Student: How does a small helical binder hold a surface where greasy side chains and prolines lie among acidic groups? The target is an SDR family oxidoreductase from the Terrabacteria group.

Target sequence: MSSLAGRVVLVTGAGGGIGSAVARTVVAQGGHVLIHDLADSALEPLAQELGDSATTFVADLTDLAAVKRLWDEAWAAKGQVDVLVNNAGAYPPAPLGAPLDEWLAVWDFSLDLHLKAPAVLCREAVSAYSARADGGIIINLASRAAFRGEDPEYWHYAAAKAGVVAMTRTIARQYGRQGVTAFAIAPGYVDTNLNRHFRDTVGVAVAAQQTGLGEVAQPQDVANIIAFLASGQARHATGTTIDVNGASYVR

Starting minibinder: MTKEEKEEMYKDFRAYFRHLIKKLKKTLSKEEVKEIVKKRMKRFEIEDEKYIKEFLKDVDDLF

Predicted complex (target, then binder):
Amino acid sequence: MSSLAGRVVLVTGAGGGIGSAVARTVVAQGGHVLIHDLADSALEPLAQELGDSATTFVADLTDLAAVKRLWDEAWAAKGQVDVLVNNAGAYPPAPLGAPLDEWLAVWDFSLDLHLKAPAVLCREAVSAYSARADGGIIINLASRAAFRGEDPEYWHYAAAKAGVVAMTRTIARQYGRQGVTAFAIAPGYVDTNLNRHFRDTVGVAVAAQQTGLGEVAQPQDVANIIAFLASGQARHATGTTIDVNGASYVR
Amino acid sequence: MTKEEKEEMYKDFRAYFRHLIKKLKKTLSKEEVKEIVKKRMKRFEIEDEKYIKEFLKDVDDLF
């Protein structure tokens, strides 16, 4: 299948989980992938696997000037970025009992990583896409947390991810005439090697029982949706948020 | 737990601590930032010596 032939796709946080599945799926469908993570070690296995179909970038996305440089370097590498996938994320807890300054430090981190960094990349993408005839596609990873809520330690994460949904809607409504389409993805629990390592078999079984499908999502389940959006075949769904959670939460 | 699995597990914490360090260095000394990072690592129950050393080395690298 070559649904992405000729497309260049930037994926942030590509070193594991959903990001790696997206990168593999893009290459499997004939695309070139620009893969980003915080450290080279996170990307090395994926880069070796994908060979000449991948180009690597290392940046700390909470350094917002570095986020702009990441876009400039990513664009320069192939002369285009047809699809932006804002996938990078982290999940540090902020329990209510923590001192206020510690609690707020996690909030500051979450807003920078999950909201402002994608906003900077979207800003660069919208400017570039509006200036060219082919436009472009933005795909933002939100979360089920944006709609359902989340465990008590994660107000910051839920708030930032709800902000991603709102930003995506605004971009879609305001820049569609200029060739920009924008989508959000709201995964629920996704079965990654790290999650499986930390959860015993009972914990995974409980997560599966909370779904209508009776199973937890795999990274490939999310990547399939992202690859379809990246193909350009879903233009009139621009502005939507797609829940990918096995019906563990419906709205 | 393999080396790769531990690195993946602590990647989220490392991203958080790097962000904290960059924010604190604007007004605090390296030594003051190291003490804050040590305190926060204890709060998160980060006890693996390899990662403690790595996060404190990040303080040196970011100053």
């Amino acid at each position: 299948m070559s649904s992405l032939a000729g497309r260049v796709v930037l994926v942030t946080g590509a070193g594991g989980g959903i990001g790696s599945a997206v990168a593999r799926t893009v290459v499997a469908q004939g695309g070139h992938v620009l893969i980003h993570d915080l450290a080279d070690s996170a990307l090395e296995p994926l880069a070796q696997e994908l060979g000449d179909s991948a180009t690597t970038f290392v940046a700390d996305l909470t350094d917002l000037a570095a986020v702009k440089r990441l876009w400039d370097e990513a664009w320069a590498a192939k002369g285009q970025v047809d699809v932006l996938v804002n996938n990078a994320g982290a999940y540090p807890p902020a329990p209510l009992g923590a001192p206020l300054d510690e609690w707020l430090a996690v909030w500051d981190f979450s807003l920078d990583l999950h909201l402002k960094a994608p906003a900077v990349l979207c800003r660069e993408a919208v400017s570039a896409y509006s200036a060219r005839a082919d436009g472009g596609i933005i795909i933002n990873l939100a979360s089920r947390a944006a709609f359902r809520g989340e465990d008590p330690e994660y107000w910051h994460y839920a708030a930032a991810k709800a902000g991603v949904v709102a930003m995506t809607r605004t971009i879609a409504r305001q820049y569609g005439r200029q060739g920009v389409t924008a989508f959000a993805i709201a995964p629920g629990y996704v079965d990654t090697n790290l999650n499986r390592h930390f959860r015993d078999t009972v914990g995974v079984a409980v997560a599966a029982q909370q779904t209508g499908l009776g199973e937890v999502a795999q990274p490939q389940d999310v990547a399939n949706i992202i690859a379809f959006l990246a193909s350009g075949q879903a233009r009139h769904a621009t502005g939507t948020t797609i829940d990918v959670n096995g019906a563990s939460y419906v709205r | 737990m393999t080396k790769e699995e531990k690195e993946e597990m602590y990647k989220d914490f490392r991203a958080y601590f790097r962000h904290l360090i960059k924010k604190l260095k604007k007004t605090l000394s390296k030594e003051e930032v190291k003490e804050i990072v040590k305190k926060r690592m204890k709060r998160f129950e980060i006890e693996d010596e390899k990662y403690i050393k790595e996060f404190l080395k990040d303080v040196d690298d970011l100053f």

Tutor: It has to cover nonpolar surface without burying charges unpaired. At the start, the binder's first helix lies across the target's L38, A90, F109 and L194, while basic side chains from its first and second helices reach for target aspartates and glutamates. Every structure and outcome here is a model's prediction, with no laboratory measurement behind it.

Student: What happens with M9L, H19M and R43N together?

Tutor: That mutant is a far poorer predicted binder. Originally, binder M9 rests against target L194 and F198, H19 hydrogen-bonds to target D112, and R43 pairs with target E102. Methionine and asparagine cannot reproduce those polar contacts, which may matter, but the mutant has no reliable placement and no swap can be singled out.

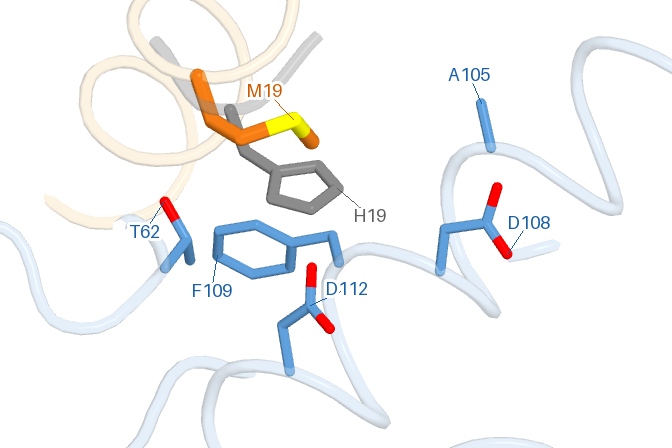
H19M near target T62, D108, F109 and D112, with the old side chain gray, the new one orange and target residues blue. Each close-up shows one of several predicted models, with close polar atoms joined by dashes; only those that persist from model to model count as bonds in the text.

Student: And A15N alone, in the first helix?

Tutor: The modelled interaction gets weaker. Binder A15 touches the ring of target F109. The new pose is uncertain, but a short polar amide is plausibly a poor match for that greasy neighbor.

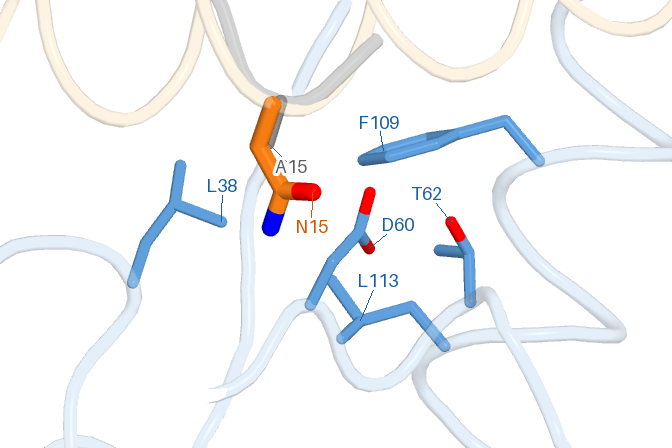
A15N beside target L38, F109 and L113.

Student: What about A15E with R43H?

Tutor: It is predicted to bind much more weakly, and cannot be placed with confidence. Glutamate would bring a charge next to target F109, while a shorter, mostly neutral histidine would probably give up the salt bridge to target E102. Either could be responsible.

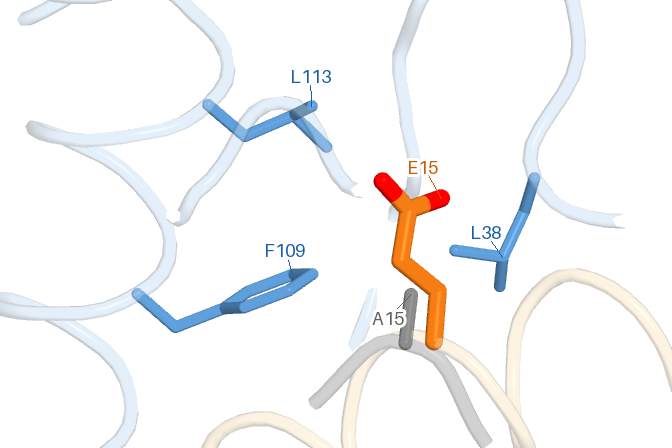
A15E with target L38, F109 and L113.

Student: How do E8K, D12F and A15L fare?

Tutor: They are predicted to destabilize the complex. Binder F12 extends from target A90 onto Y91, P92 and L194, and L15 adds target L38 and L113 to F109. Position 8 stays marginal, while binder K23 loses its salt bridge to target D108. Extra nonpolar contact is evidently not enough, though the cause is unresolved.

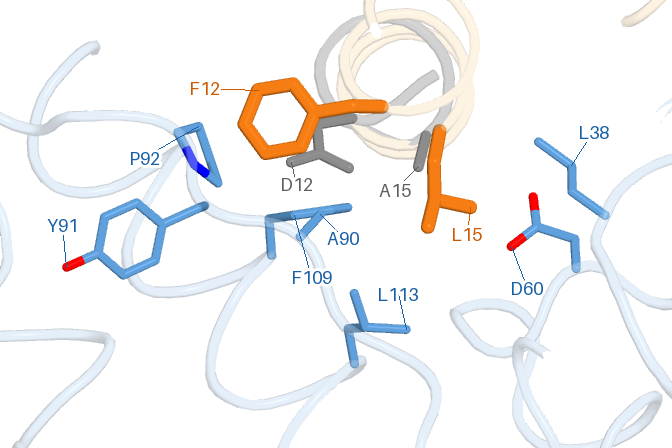
D12F and A15L among target L38, A90, Y91, P92, F109 and L113.

Student: What do A15Y and K22R do?

Tutor: This mutant is predicted to bind more tightly and becomes the best design so far. Where alanine met only target F109, binder Y15 also reaches L38, T62 and L113, and hydrogen-bonds to the backbone of target L61. Binder R22 keeps the salt bridge to target D60, exchanging the one to D63 for a hydrogen bond to T62. Tyrosine seems to offer both a ring for the greasy walls and a hydroxyl for the backbone, but the swaps share the credit.

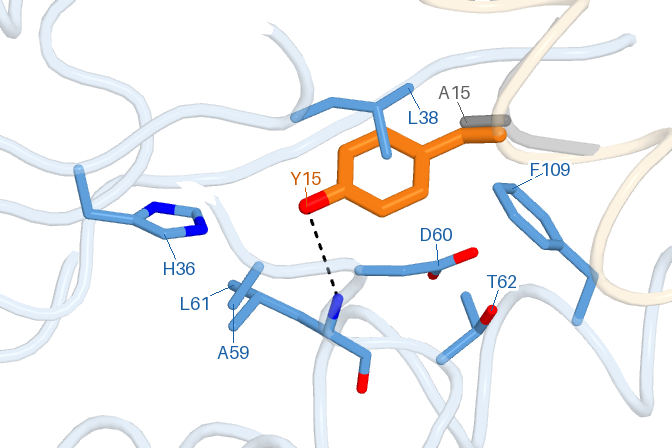
A15Y among target L38, D60, L61, T62 and F109.

Student: Building on that, what about R40W and R43H in the second helix?

Tutor: The modelled interaction gets far weaker, so neither is kept. Binder R40 pairs with target D101 and E102, and R43 with E102. No trustworthy pose emerges, but removing both positive charges probably leaves that acidic patch without partners.

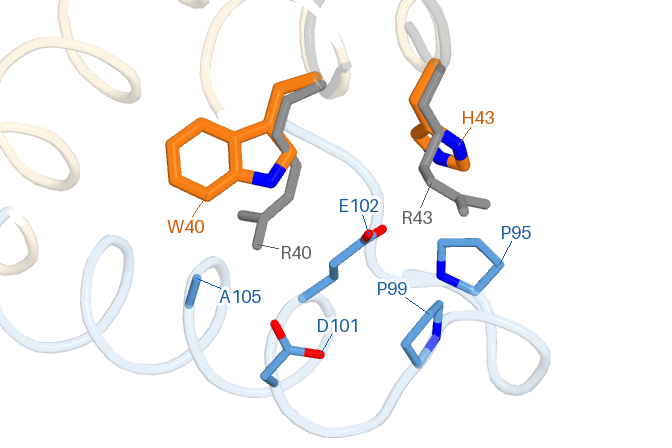
R40W and R43H near target P99, D101 and E102, with the mutant laid onto the earlier design's pose.

Student: And E5S, E8A and F44R?

Tutor: These are predicted to stabilize the complex, giving a new best design so far. Binder E5 only grazed the target, whereas S5 sits against its H197. A8 gives up glutamate's hydrogen bond to target N193 and touches L194. At binder position 44, a ring resting on target P93 gives way to an arginine hydrogen-bonded to that proline's backbone. Smaller side chains may let the first helix settle closer, and shedding acids may suit an acidic site, but no swap is isolated.

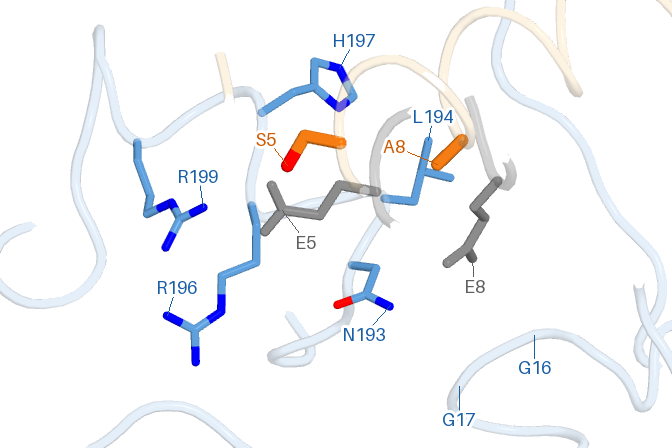
E5S and E8A near target N193, L194, R196 and H197.

Student: What comes of H19R, L20V and R43Q?

Tutor: A much poorer predicted binder, with no dependable pose. Binder H19 fits among target T62, D108, F109 and D112, where arginine may be too long despite its attractive charge. L20 only skims target A105, and glutamine cannot keep R43's salt bridge to target E102. The blame cannot be divided.

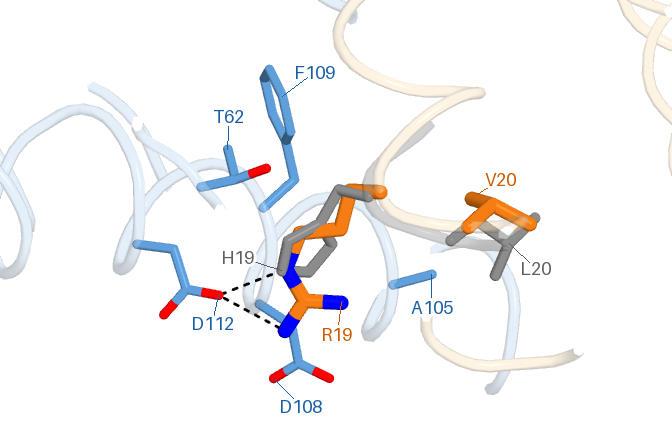
H19R and L20V near target T62, A105, D108, F109 and D112.

Student: Suppose the only swap is H19Q?

Tutor: It is predicted to bind more weakly. Binder Q19 still hydrogen-bonds to target D112 and touches T62 and F109, but no longer nestles against D108 and D112. I infer that the shape of the histidine ring matters along with its hydrogen bond.

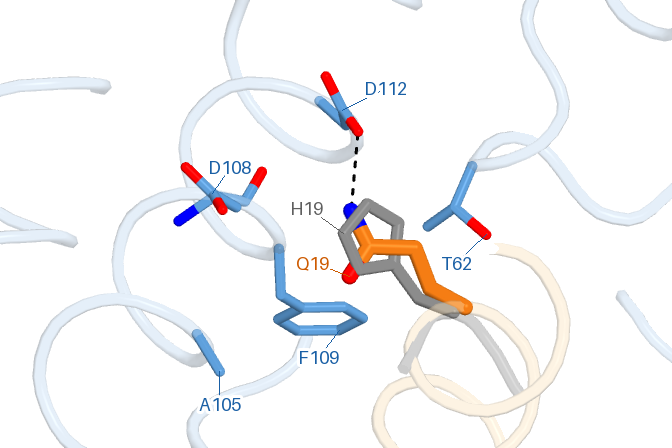
H19Q among target T62, D108, F109 and D112.

Student: What if Y16F removes a hydroxyl?

Tutor: Predicted binding is about the same, so the tyrosine stays. Binder F16 still covers target A105, V106 and F109 but loses P92, while binder D12 picks up target L194. The ring appears to do most of the work on this nonpolar patch.

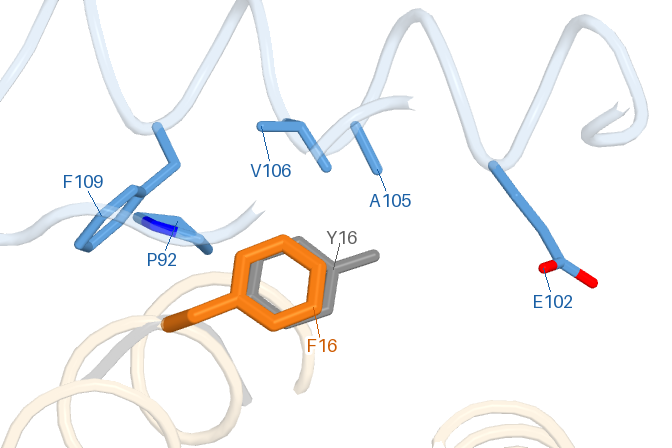
Y16F beside target P92, A105, V106 and F109.

Student: And R44W?

Tutor: The modelled interaction hardly changes, and arginine is retained. Tryptophan trades the hydrogen bond to target P93's backbone for contact with the rings of P92 and P93, and binder R40 loses its pairing with target D101. This proline loop seems to accept either a donor or an aromatic face.

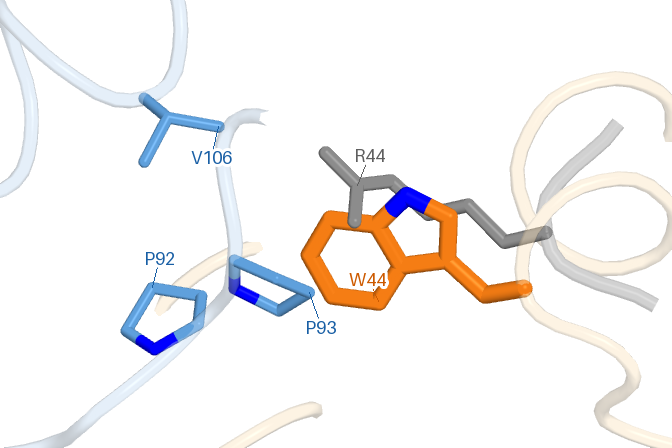
R44W next to target P92 and P93.

Student: What does K23Y do, further along the first helix?

Tutor: It is predicted to destabilize the complex severely. Binder K23 forms a salt bridge with target D108. The mutant's position is too uncertain to interpret, but tyrosine removes the charge and adds a rigid ring, and both may be costly.

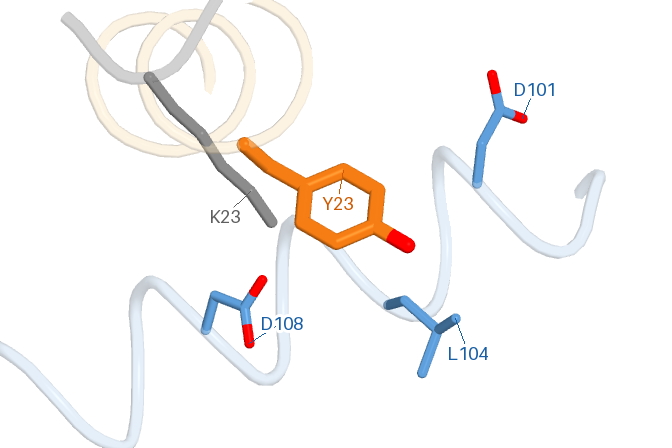
K23Y near target D101, L104 and D108.

Student: How about K23R?

Tutor: It is neither a better nor a poorer predicted binder, so lysine remains. Binder R23 preserves the salt bridge to target D108 and also lies against it, while binder D12 gains target L194. Either long, positive side chain seems adequate.

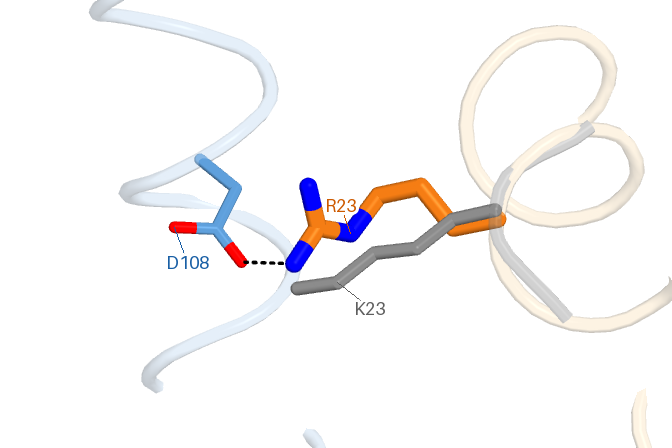
K23R with target D108.

Student: What about D12F paired with R40H?

Tutor: The modelled interaction gets weaker. Binder F12 spreads over target A90, Y91, P92, L194 and F198, but forfeits aspartate's hydrogen bond to the Y91 backbone. Binder H40 still touches target E102 but loses the salt bridge to D101, and binder Y15 adds contact with target L61. The polar losses may outweigh the packing. Both mutants containing D12F fall behind, although it never appears alone.

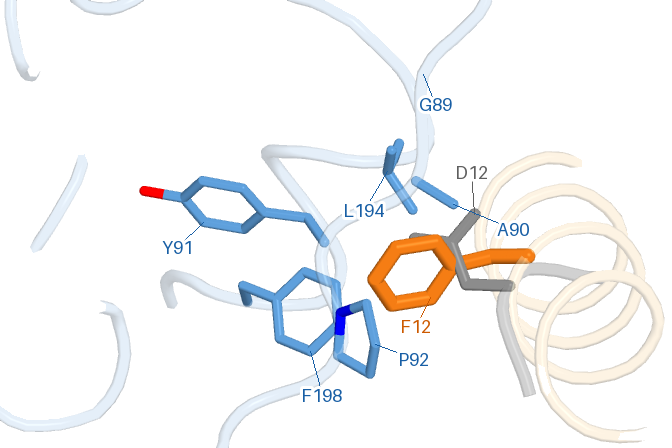
D12F among target A90, Y91, P92, L194 and F198.

Student: And K23I?

Tutor: That makes a poorer predicted binder. Isoleucine scarcely reaches target D108 and cannot form lysine's salt bridge. Together with the tyrosine and arginine results, this suggests that positive charge is what binder position 23 supplies.

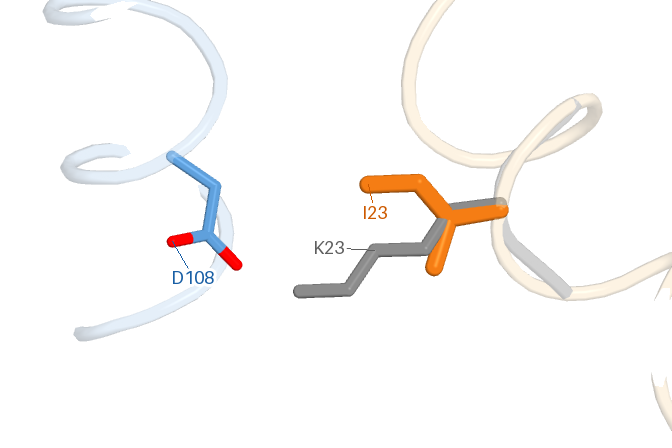
K23I with target D108.

Student: What happens with F13E?

Tutor: The mutant is predicted to bind more tightly and takes over as the best design so far. Binder F13 only brushes target P93, and E13 is similarly peripheral to P92 and P93. Elsewhere, binder D12 gains target L194, while binder Y15 and R18 lose their contacts with target D60, and H19 sits less snugly against target D112. These contacts don't explain the improvement.

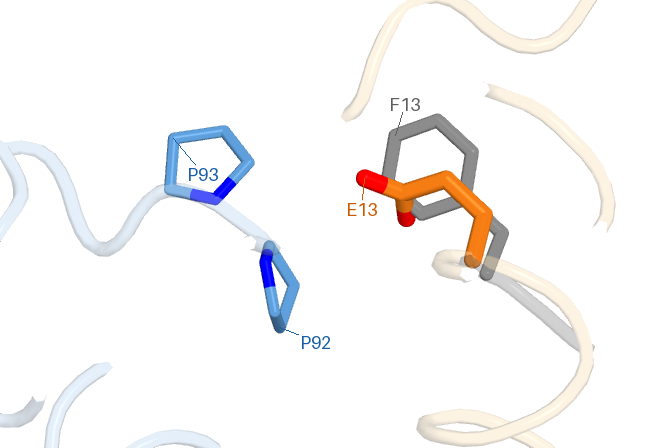
F13E near target P92 and P93.

Student: And Y16W with R22Y?

Tutor: That pair is predicted to bind far more weakly and is dropped, with no credible pose to inspect. Tryptophan may be too bulky where binder Y16 fits against target P92, A105, V106 and F109. Tyrosine also removes the charge that pairs binder R22 with target D60. Either swap, or both, could account for it.

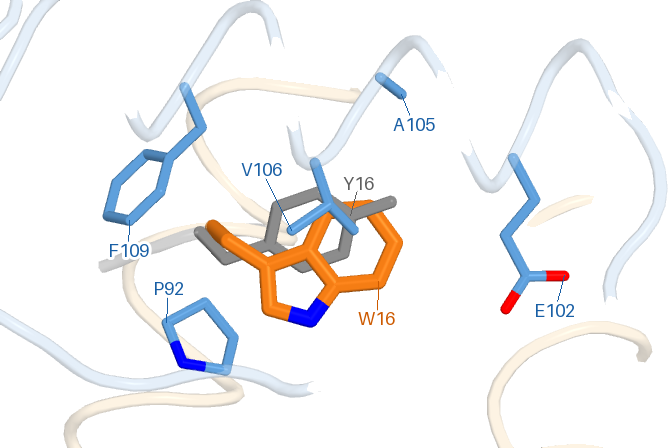
Y16W beside target P92, A105, V106 and F109.

Student: Which design comes out best overall?

Tutor: The one carrying E5S, E8A, F13E, A15Y, K22R and F44R. It is a far better predicted binder than the start, and its interface is modelled with confidence.

Final sequence: MTKESKEAMYKDERYYFRHLIRKLKKTLSKEEVKEIVKKRMKRREIEDEKYIKEFLKDVDDLF

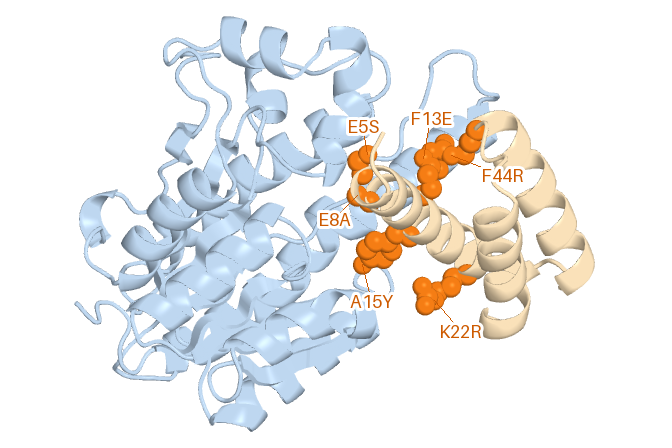
The whole final complex, with the target pale blue, the binder pale orange and side chains that differ from the start as orange spheres.

Student: So what does this target want from a binder?

Tutor: The predictions favor rings around target F109. That means tyrosine at binder position 15, which also reaches the target's L61 backbone, tyrosine or phenylalanine at 16, and histidine at 19, hydrogen-bonded to target D112.

Around that core they favor positive side chains facing the target's acids. In the final model, binder K11 pairs with target D37, R22 with D60, K23 with D112 rather than its earlier partner D108, and R40 and R43 with the D101 and E102 patch. Among these, only position 23 is changed alone, and lysine or arginine serves there. Binder position 44 accepts arginine or tryptophan, and 13 does better with glutamate than phenylalanine for unclear reasons. Small residues at 5 and 8 and aspartate at 12 belong to the favored design, with less direct support.

The predictions argue against asparagine at binder position 15, glutamine at 19 and uncharged residues at 23. More tentatively, they discourage giving up the arginines at 40 and 43, or adding nonpolar bulk at the cost of a salt bridge or hydrogen bond.